# A minibinder for the W4 face of Cas2

A tryptophan on the first strand of Cas2, the CRISPR-associated endoribonuclease of Caminibacter mediatlanticus, is the most distinctive residue at this binding site. Around it lie other nonpolar side chains and a helix carrying asparagines and lysines. The structures and outcomes described here were computed by a structural model, and remain plausible but untested predictions.

Target sequence: MMKWLVCFDISDNKKRNKVVEYLEEFGVRVQKSVFEIELNLNNLNKLKKRLNKTIEKYDSIRFYPVNANQIDKIIILGVKIAPFELSGIKFL

Starting binder, 68 residues: SLVKKFLSKYDFGDDLYAMVAEFLMEVLQGGLGNVEELVEDLKDFFNSEQFKKFKKAVEEFLEFLKNQ

Predicted starting complex, target first:
Amino acid sequence: MMKWLVCFDISDNKKRNKVVEYLEEFGVRVQKSVFEIELNLNNLNKLKKRLNKTIEKYDSIRFYPVNANQIDKIIILGVKIAPFELSGIKFL
Amino acid sequence: SLVKKFLSKYDFGDDLYAMVAEFLMEVLQGGLGNVEELVEDLKDFFNSEQFKKFKKAVEEFLEFLKNQ
């Protein structure tokens, strides 16, 4: 399973809500436009295809890979949500 | 396991090894459809060096399975 930080900039409210719905299957919204997700490569490809069908020409979605050895180096200021705390969501 | 033995001759990094091993387990189970097409669709998620290693390992595994 690969871990990703996913950041999005989507103008249309309905399309943004759809993107949020798709990302919630694999992870947690940690900031307004930021998800921490974990999924295998087959599901990553399926997710990519769904997102491509949803976004429009001025929208953007960025996937940043997160290596396991970098997770305890993540620095959080303010509200503390433990990075990649995904254990409770895989059954939704 | 067959996948672990097959990959023992490869030297990936830890993260790339985990991804490739998991993917080859899914290939072995079947149900991915066209594996070569799926590999190309995944190109955007790798840097060019990682993708070459990933693609090579998958191609060699598919060839290994043909000879079983």

The binder faced the site mainly with its second and third helices. Helix 2 ran past target residues M1, M2, N40, L41 and N67, while helix 3 lay against the target helix that carries N45, K48 and K49. Each variant made one substitution in the working design, meaning the best design up to that point, and was compared with it.

## The target strands and L41

D15F replaced an aspartate in binder helix 2 that lay against target N67 and formed a hydrogen bond with it. For this variant, the predicted binding affinity improved greatly. F15 left N67 and rested on target W4 and P65 instead. Nearby, binder M19 gained contact with W4, and binder E22 with target M2 and L41. Binder E26 lost its hydrogen bond to target N40, and binder L42 and F54 lost contact with N45 and L41, respectively. Tryptophan and proline both offer good surfaces for an aromatic ring, and covering them was probably worth more than an exposed hydrogen bond. D15F was carried forward.

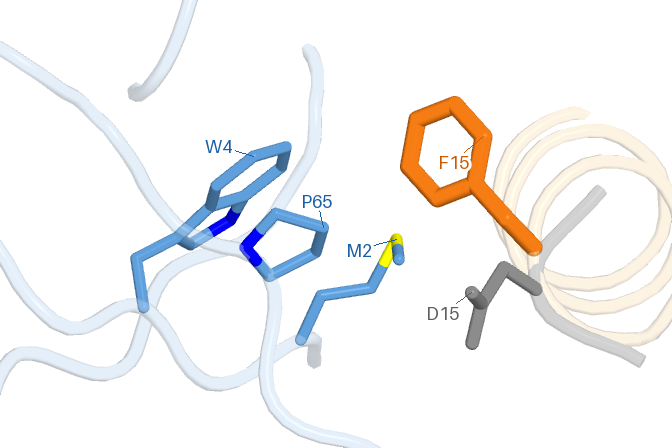
D15F beside target M2, W4 and P65, with the old binder laid onto the new pose, the old side chain gray, the new one orange and target residues blue. Each close-up shows one of several predicted models, with close polar atoms joined by dashes; a bond that most other predictions lack is treated as absent in the text.

F23I, two turns further along helix 2, changed a phenylalanine that sat against target L41. With this substitution applied, binding was expected to go down. I23 still reached L41, but binder M19 came away from W4, binder L32 from N42, and binder E26 lost its hydrogen bond to the N42 backbone. The shorter, branched side chain may have supported the neighboring contacts less well than the ring did. F23 stayed.

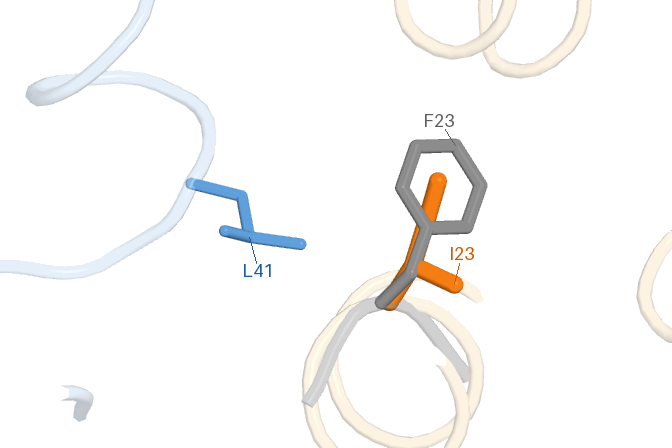
F23I and target L41.

F45Y added a hydroxyl to a ring in binder helix 3 that lay among target W4, L44 and K48. Applied to this binder, it was predicted to be highly detrimental to binding. The model could not place the variant on the target reliably, so no new contacts could be read. A buried hydroxyl needs both room and a hydrogen-bonding partner, and this largely nonpolar spot may have offered neither. The substitution was dropped.

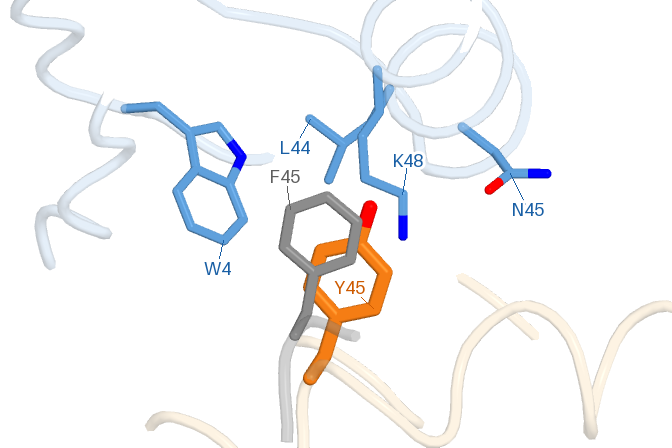
F45Y with target W4, L44, N45 and K48.

## The target's N terminus and the middle of helix 2

E22R reversed the charge of a binder glutamate that hydrogen-bonded to the backbone of target M1 and touched M1, M2 and L41. What it did to predicted binding was weaken it severely, and no dependable bound structure emerged. A carboxylate can accept hydrogen bonds from backbone amino groups, and it suits the positive charge at the start of a chain. Arginine does neither and is bulkier, which probably accounts for the loss. E22 was retained.

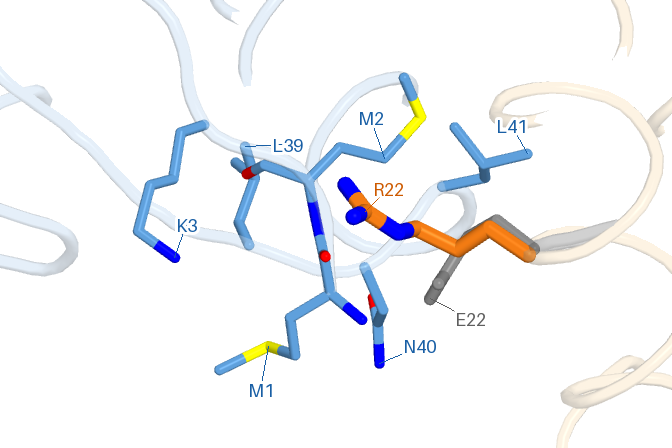
E22R near target M1, M2, K3, L39, N40 and L41, with the variant laid onto the earlier design's pose.

F23V returned to the binder phenylalanine on target L41. The affinity prediction showed a steep decline from the working design. V23 only grazed L41, binder M19 lost W4, and binder E22 no longer lay against M1 or M2. A new hydrogen bond from binder D14 to target N67 did not make up for this. The order of phenylalanine, then isoleucine, then valine suggests that position 23 needs enough bulk to reach L41 and keep helix 2 seated. The phenylalanine remained.

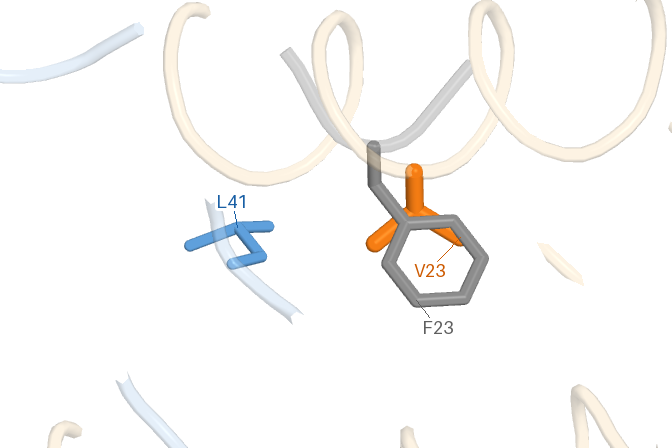
F23V and target L41.

M25K altered a methionine in binder helix 2 that had no consistent contact with the target. For this variant, the modelled affinity improved. K25 had no consistent contact either, so the interface does not explain the gain. Lysine favors helices and tolerates solvent well, and it may simply have suited the binder's own surface better. M25K joined D15F in the working design.

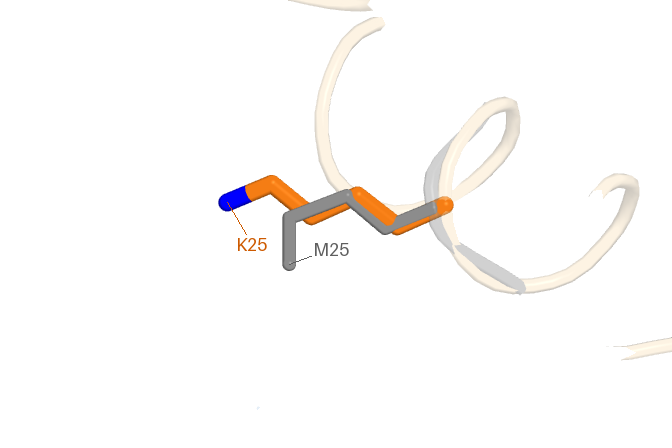
M25K, with no target residue close enough to be drawn.

## The start of the target helix

E26I replaced a binder glutamate that lay against target N40 and L41 and hydrogen-bonded to the backbone of L41 and N42. With this change, predicted binding went down sharply. I26 only brushed L41 and N42. Binder M19 lost W4 and binder L32 lost N42, although binder F15 picked up target M2. The first turn of a helix has backbone NH groups without partners inside the helix, and E26 appears to have capped them. Isoleucine cannot accept those hydrogen bonds, and it was not kept.

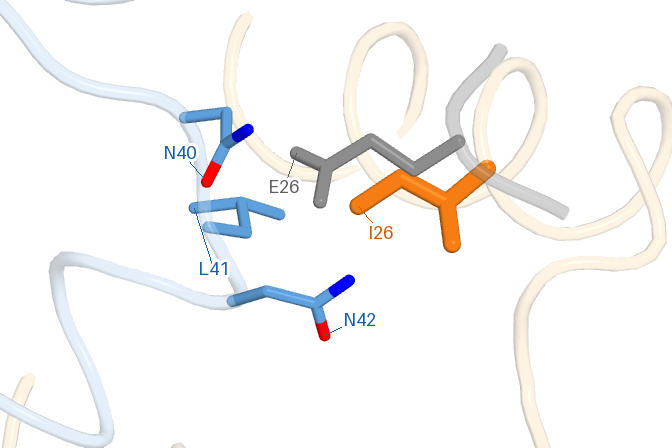
E26I with target N40, L41 and N42.

## The surface around W4

F45I changed the helix 3 phenylalanine, which in the working design touched target W4, L44, K48 and F63. It was predicted to be very damaging to binding. I45 made no lasting contact with the target, and binder M19 again lost W4. Isoleucine is nonpolar but apparently too short to span the gap. Taken with F45Y, this suggests that the position needs the reach of a ring without a polar tip. F45 stayed in place.

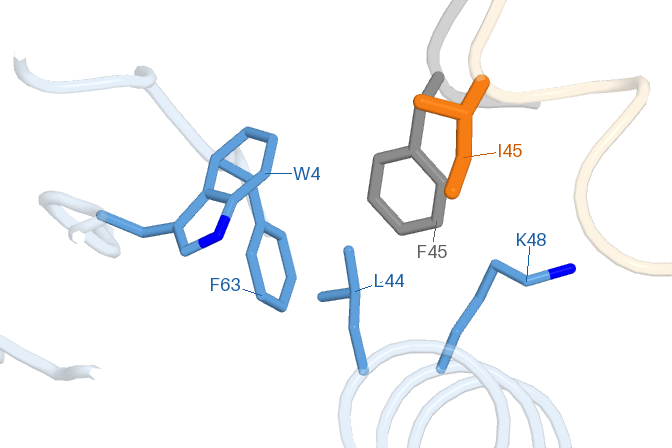
F45I with target W4, L44, K48 and F63.

F15L put an aliphatic side chain in place of the binder ring on target W4 and P65. Its computed effect on binding was to weaken it greatly. L15 held on to P65 but no longer touched W4. Nonpolar character alone was therefore not enough, and contact with the tryptophan was probably much of what phenylalanine contributed. The variant was set aside.

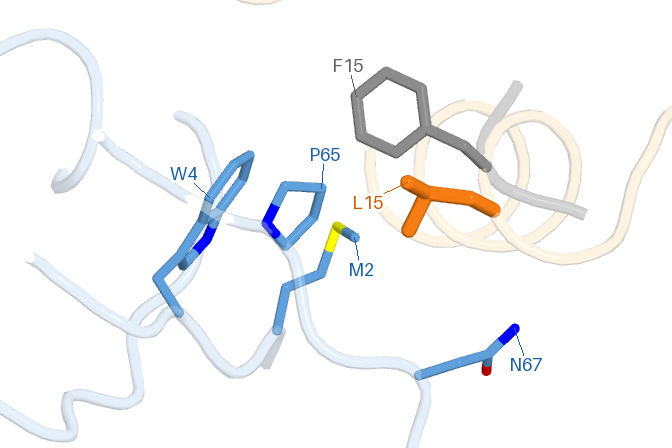
F15L with target M2, W4, P65 and N67.

F15W enlarged the same ring on W4 and P65. The predicted affinity marked a decline from the working design, though a milder one than with leucine. W15 kept both contacts and added target M2, while binder L42 regained target N45. The contacts do not explain this result. The larger indole may have fitted less comfortably even as it touched more of the target. F15 was retained.

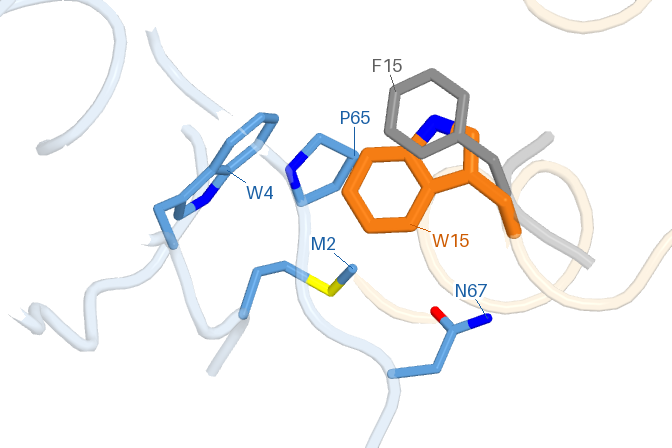
F15W with target M2, W4, P65 and N67.

## The rim near N40 and N67

G31I added a side chain in the loop between binder helices 2 and 3, where the glycine had made no regular contact with the target. For the G31I variant, the predicted affinity improved. I31 lightly touched target N40 and N42. It may have added a little cover at the edge of the interface or limited the loop's flexibility, but such faint contacts leave the reason uncertain. G31I was carried forward with D15F and M25K.

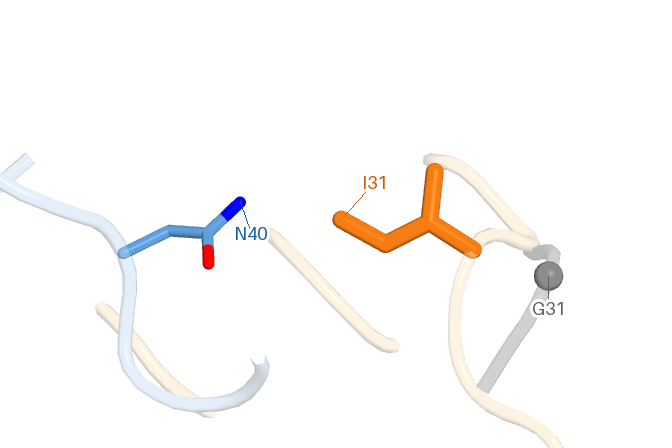
G31I and target N40.

D14R changed an aspartate near the start of binder helix 2 that only just reached target N67. With it applied, binding was expected to go down steeply. The model found no trustworthy placement for the variant, and the slight original contact does little to explain why. Aspartate often stabilizes the start of a helix, so arginine may have disturbed the binder near F15. Added positive charge could also be unfavorable near this lysine-rich target. D14 stayed.

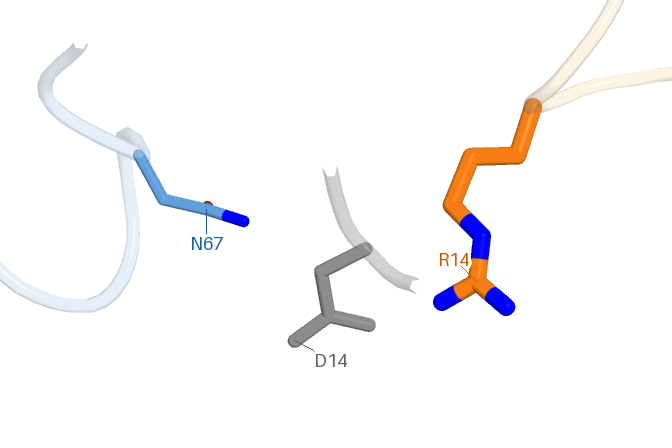
D14R near target N67, with the variant laid onto the earlier design's pose.

## The face of the target helix and its borders

D41E lengthened an acidic side chain in binder helix 3. The aspartate lay against target N45 and hydrogen-bonded to it, formed a salt bridge with K49, and made a backbone hydrogen bond with K48. Applied to this binder, the substitution was predicted to be about neutral for binding. E41 reproduced all of these interactions, probably because the flexible target side chains could accommodate an extra methylene. With no clear gain, the working design kept D41.

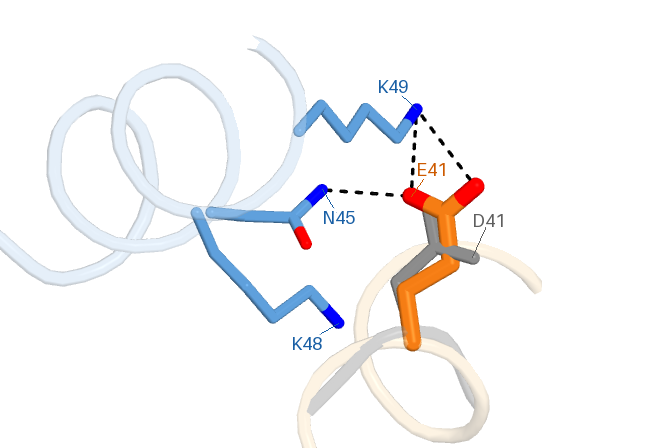
D41E with target N45, K48 and K49.

D41T put a small, uncharged residue at the same position, facing N45, K48 and K49. What this did to predicted binding was weaken it drastically, leaving no reliable pose to inspect. Threonine cannot form the salt bridge to K49, and its branched side chain is less favorable in a helix. Since both acids were tolerated, the negative charge was probably the main requirement. The variant was discarded.

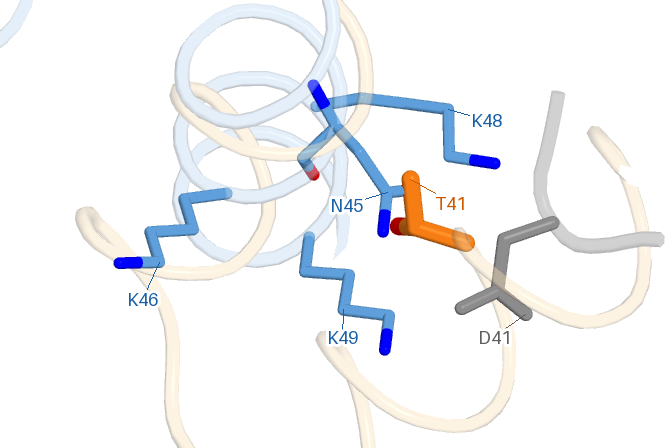
D41T near target N45, K46, K48 and K49, with the variant laid onto the earlier design's pose.

E26K reversed the charge of the binder residue that touched target N40 and L41 and bonded to the backbone of L41 and N42. The affinity prediction fell far below that of the working design, and the model could not settle on a bound arrangement. Like isoleucine, lysine cannot accept hydrogen bonds from backbone NH groups. It also brings positive charge to the partially positive end of the target helix. Both results fit a capping role for E26, which was kept.

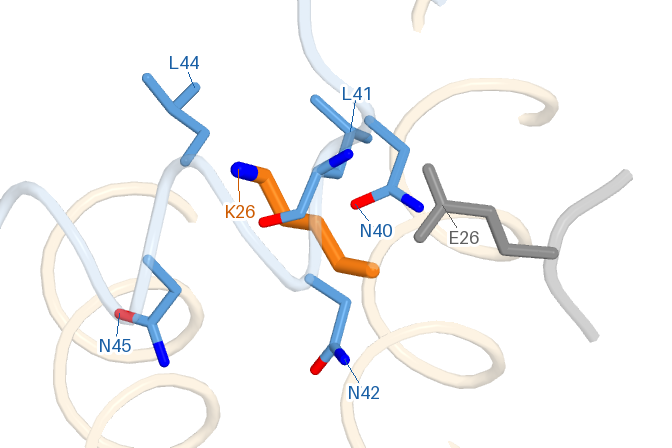
E26K near target N40, L41, N42, L44 and N45, with the variant laid onto the earlier design's pose.

M19I replaced the methionine in binder helix 2 that lay across target M2, W4 and L41. For this variant, the computed affinity declined greatly. I19 still touched M2 and W4 but lost L41. Methionine's long, flexible chain probably let it bridge the target strand and helix in a way that the shorter, branched isoleucine could not. M19 was retained.

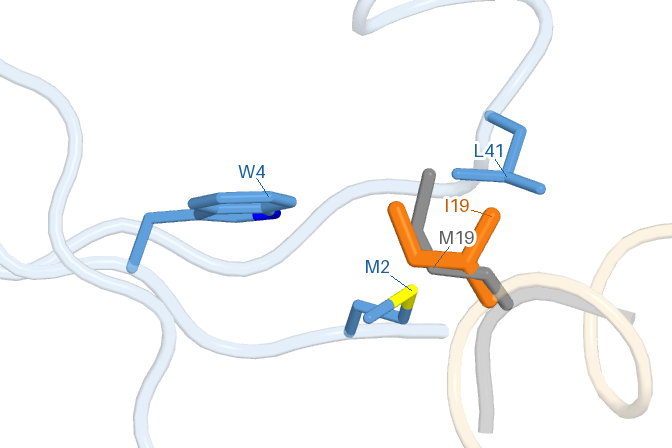
M19I with target M2, W4 and L41.

## The resulting design

The best design carried D15F, M25K and G31I. It was predicted to bind far better than the starting binder, and its interface was modelled with confidence.

Final binder: SLVKKFLSKYDFGDFLYAMVAEFLKEVLQGILGNVEELVEDLKDFFNSEQFKKFKKAVEEFLEFLKNQ

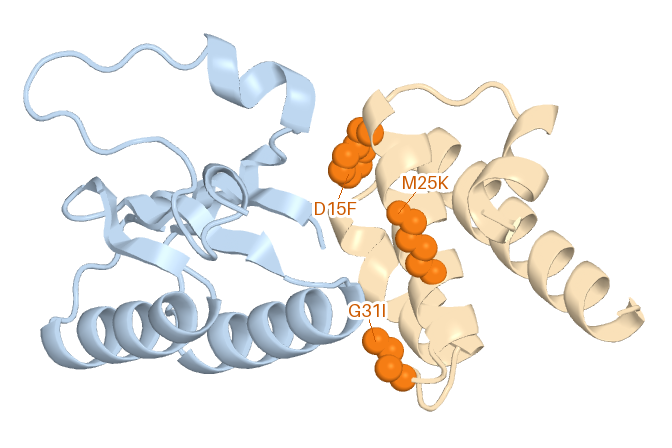
The whole final complex, with the target pale blue, the binder pale orange and the side chains that differ from the start as orange spheres.

## What this target wants from a binder

The predictions favor a nonpolar center over target W4 and L41. Phenylalanine was preferred at binder position 15 against W4 and P65, at 23 against L41, and at 45 against W4, L44, K48 and F63. Methionine at 19 linked M2, W4 and L41. Shorter aliphatic side chains fared worse at all of these positions, as did tryptophan at 15 and tyrosine at 45.

Around that center, the predictions favor acidic residues: E22 at the target's N terminus, E26 at the start of its helix, and aspartate or glutamate at 41 beside N45 and K49. Binder D44 also formed a salt bridge with target K48, though it was never varied. At the margins, lysine at 25 and isoleucine at 31 helped for less certain reasons. The changes to avoid, according to the model, are positive charge at 14, 22 or 26, loss of the carboxylate at 26 or 41, and shrinking the side chains that cover W4 and L41.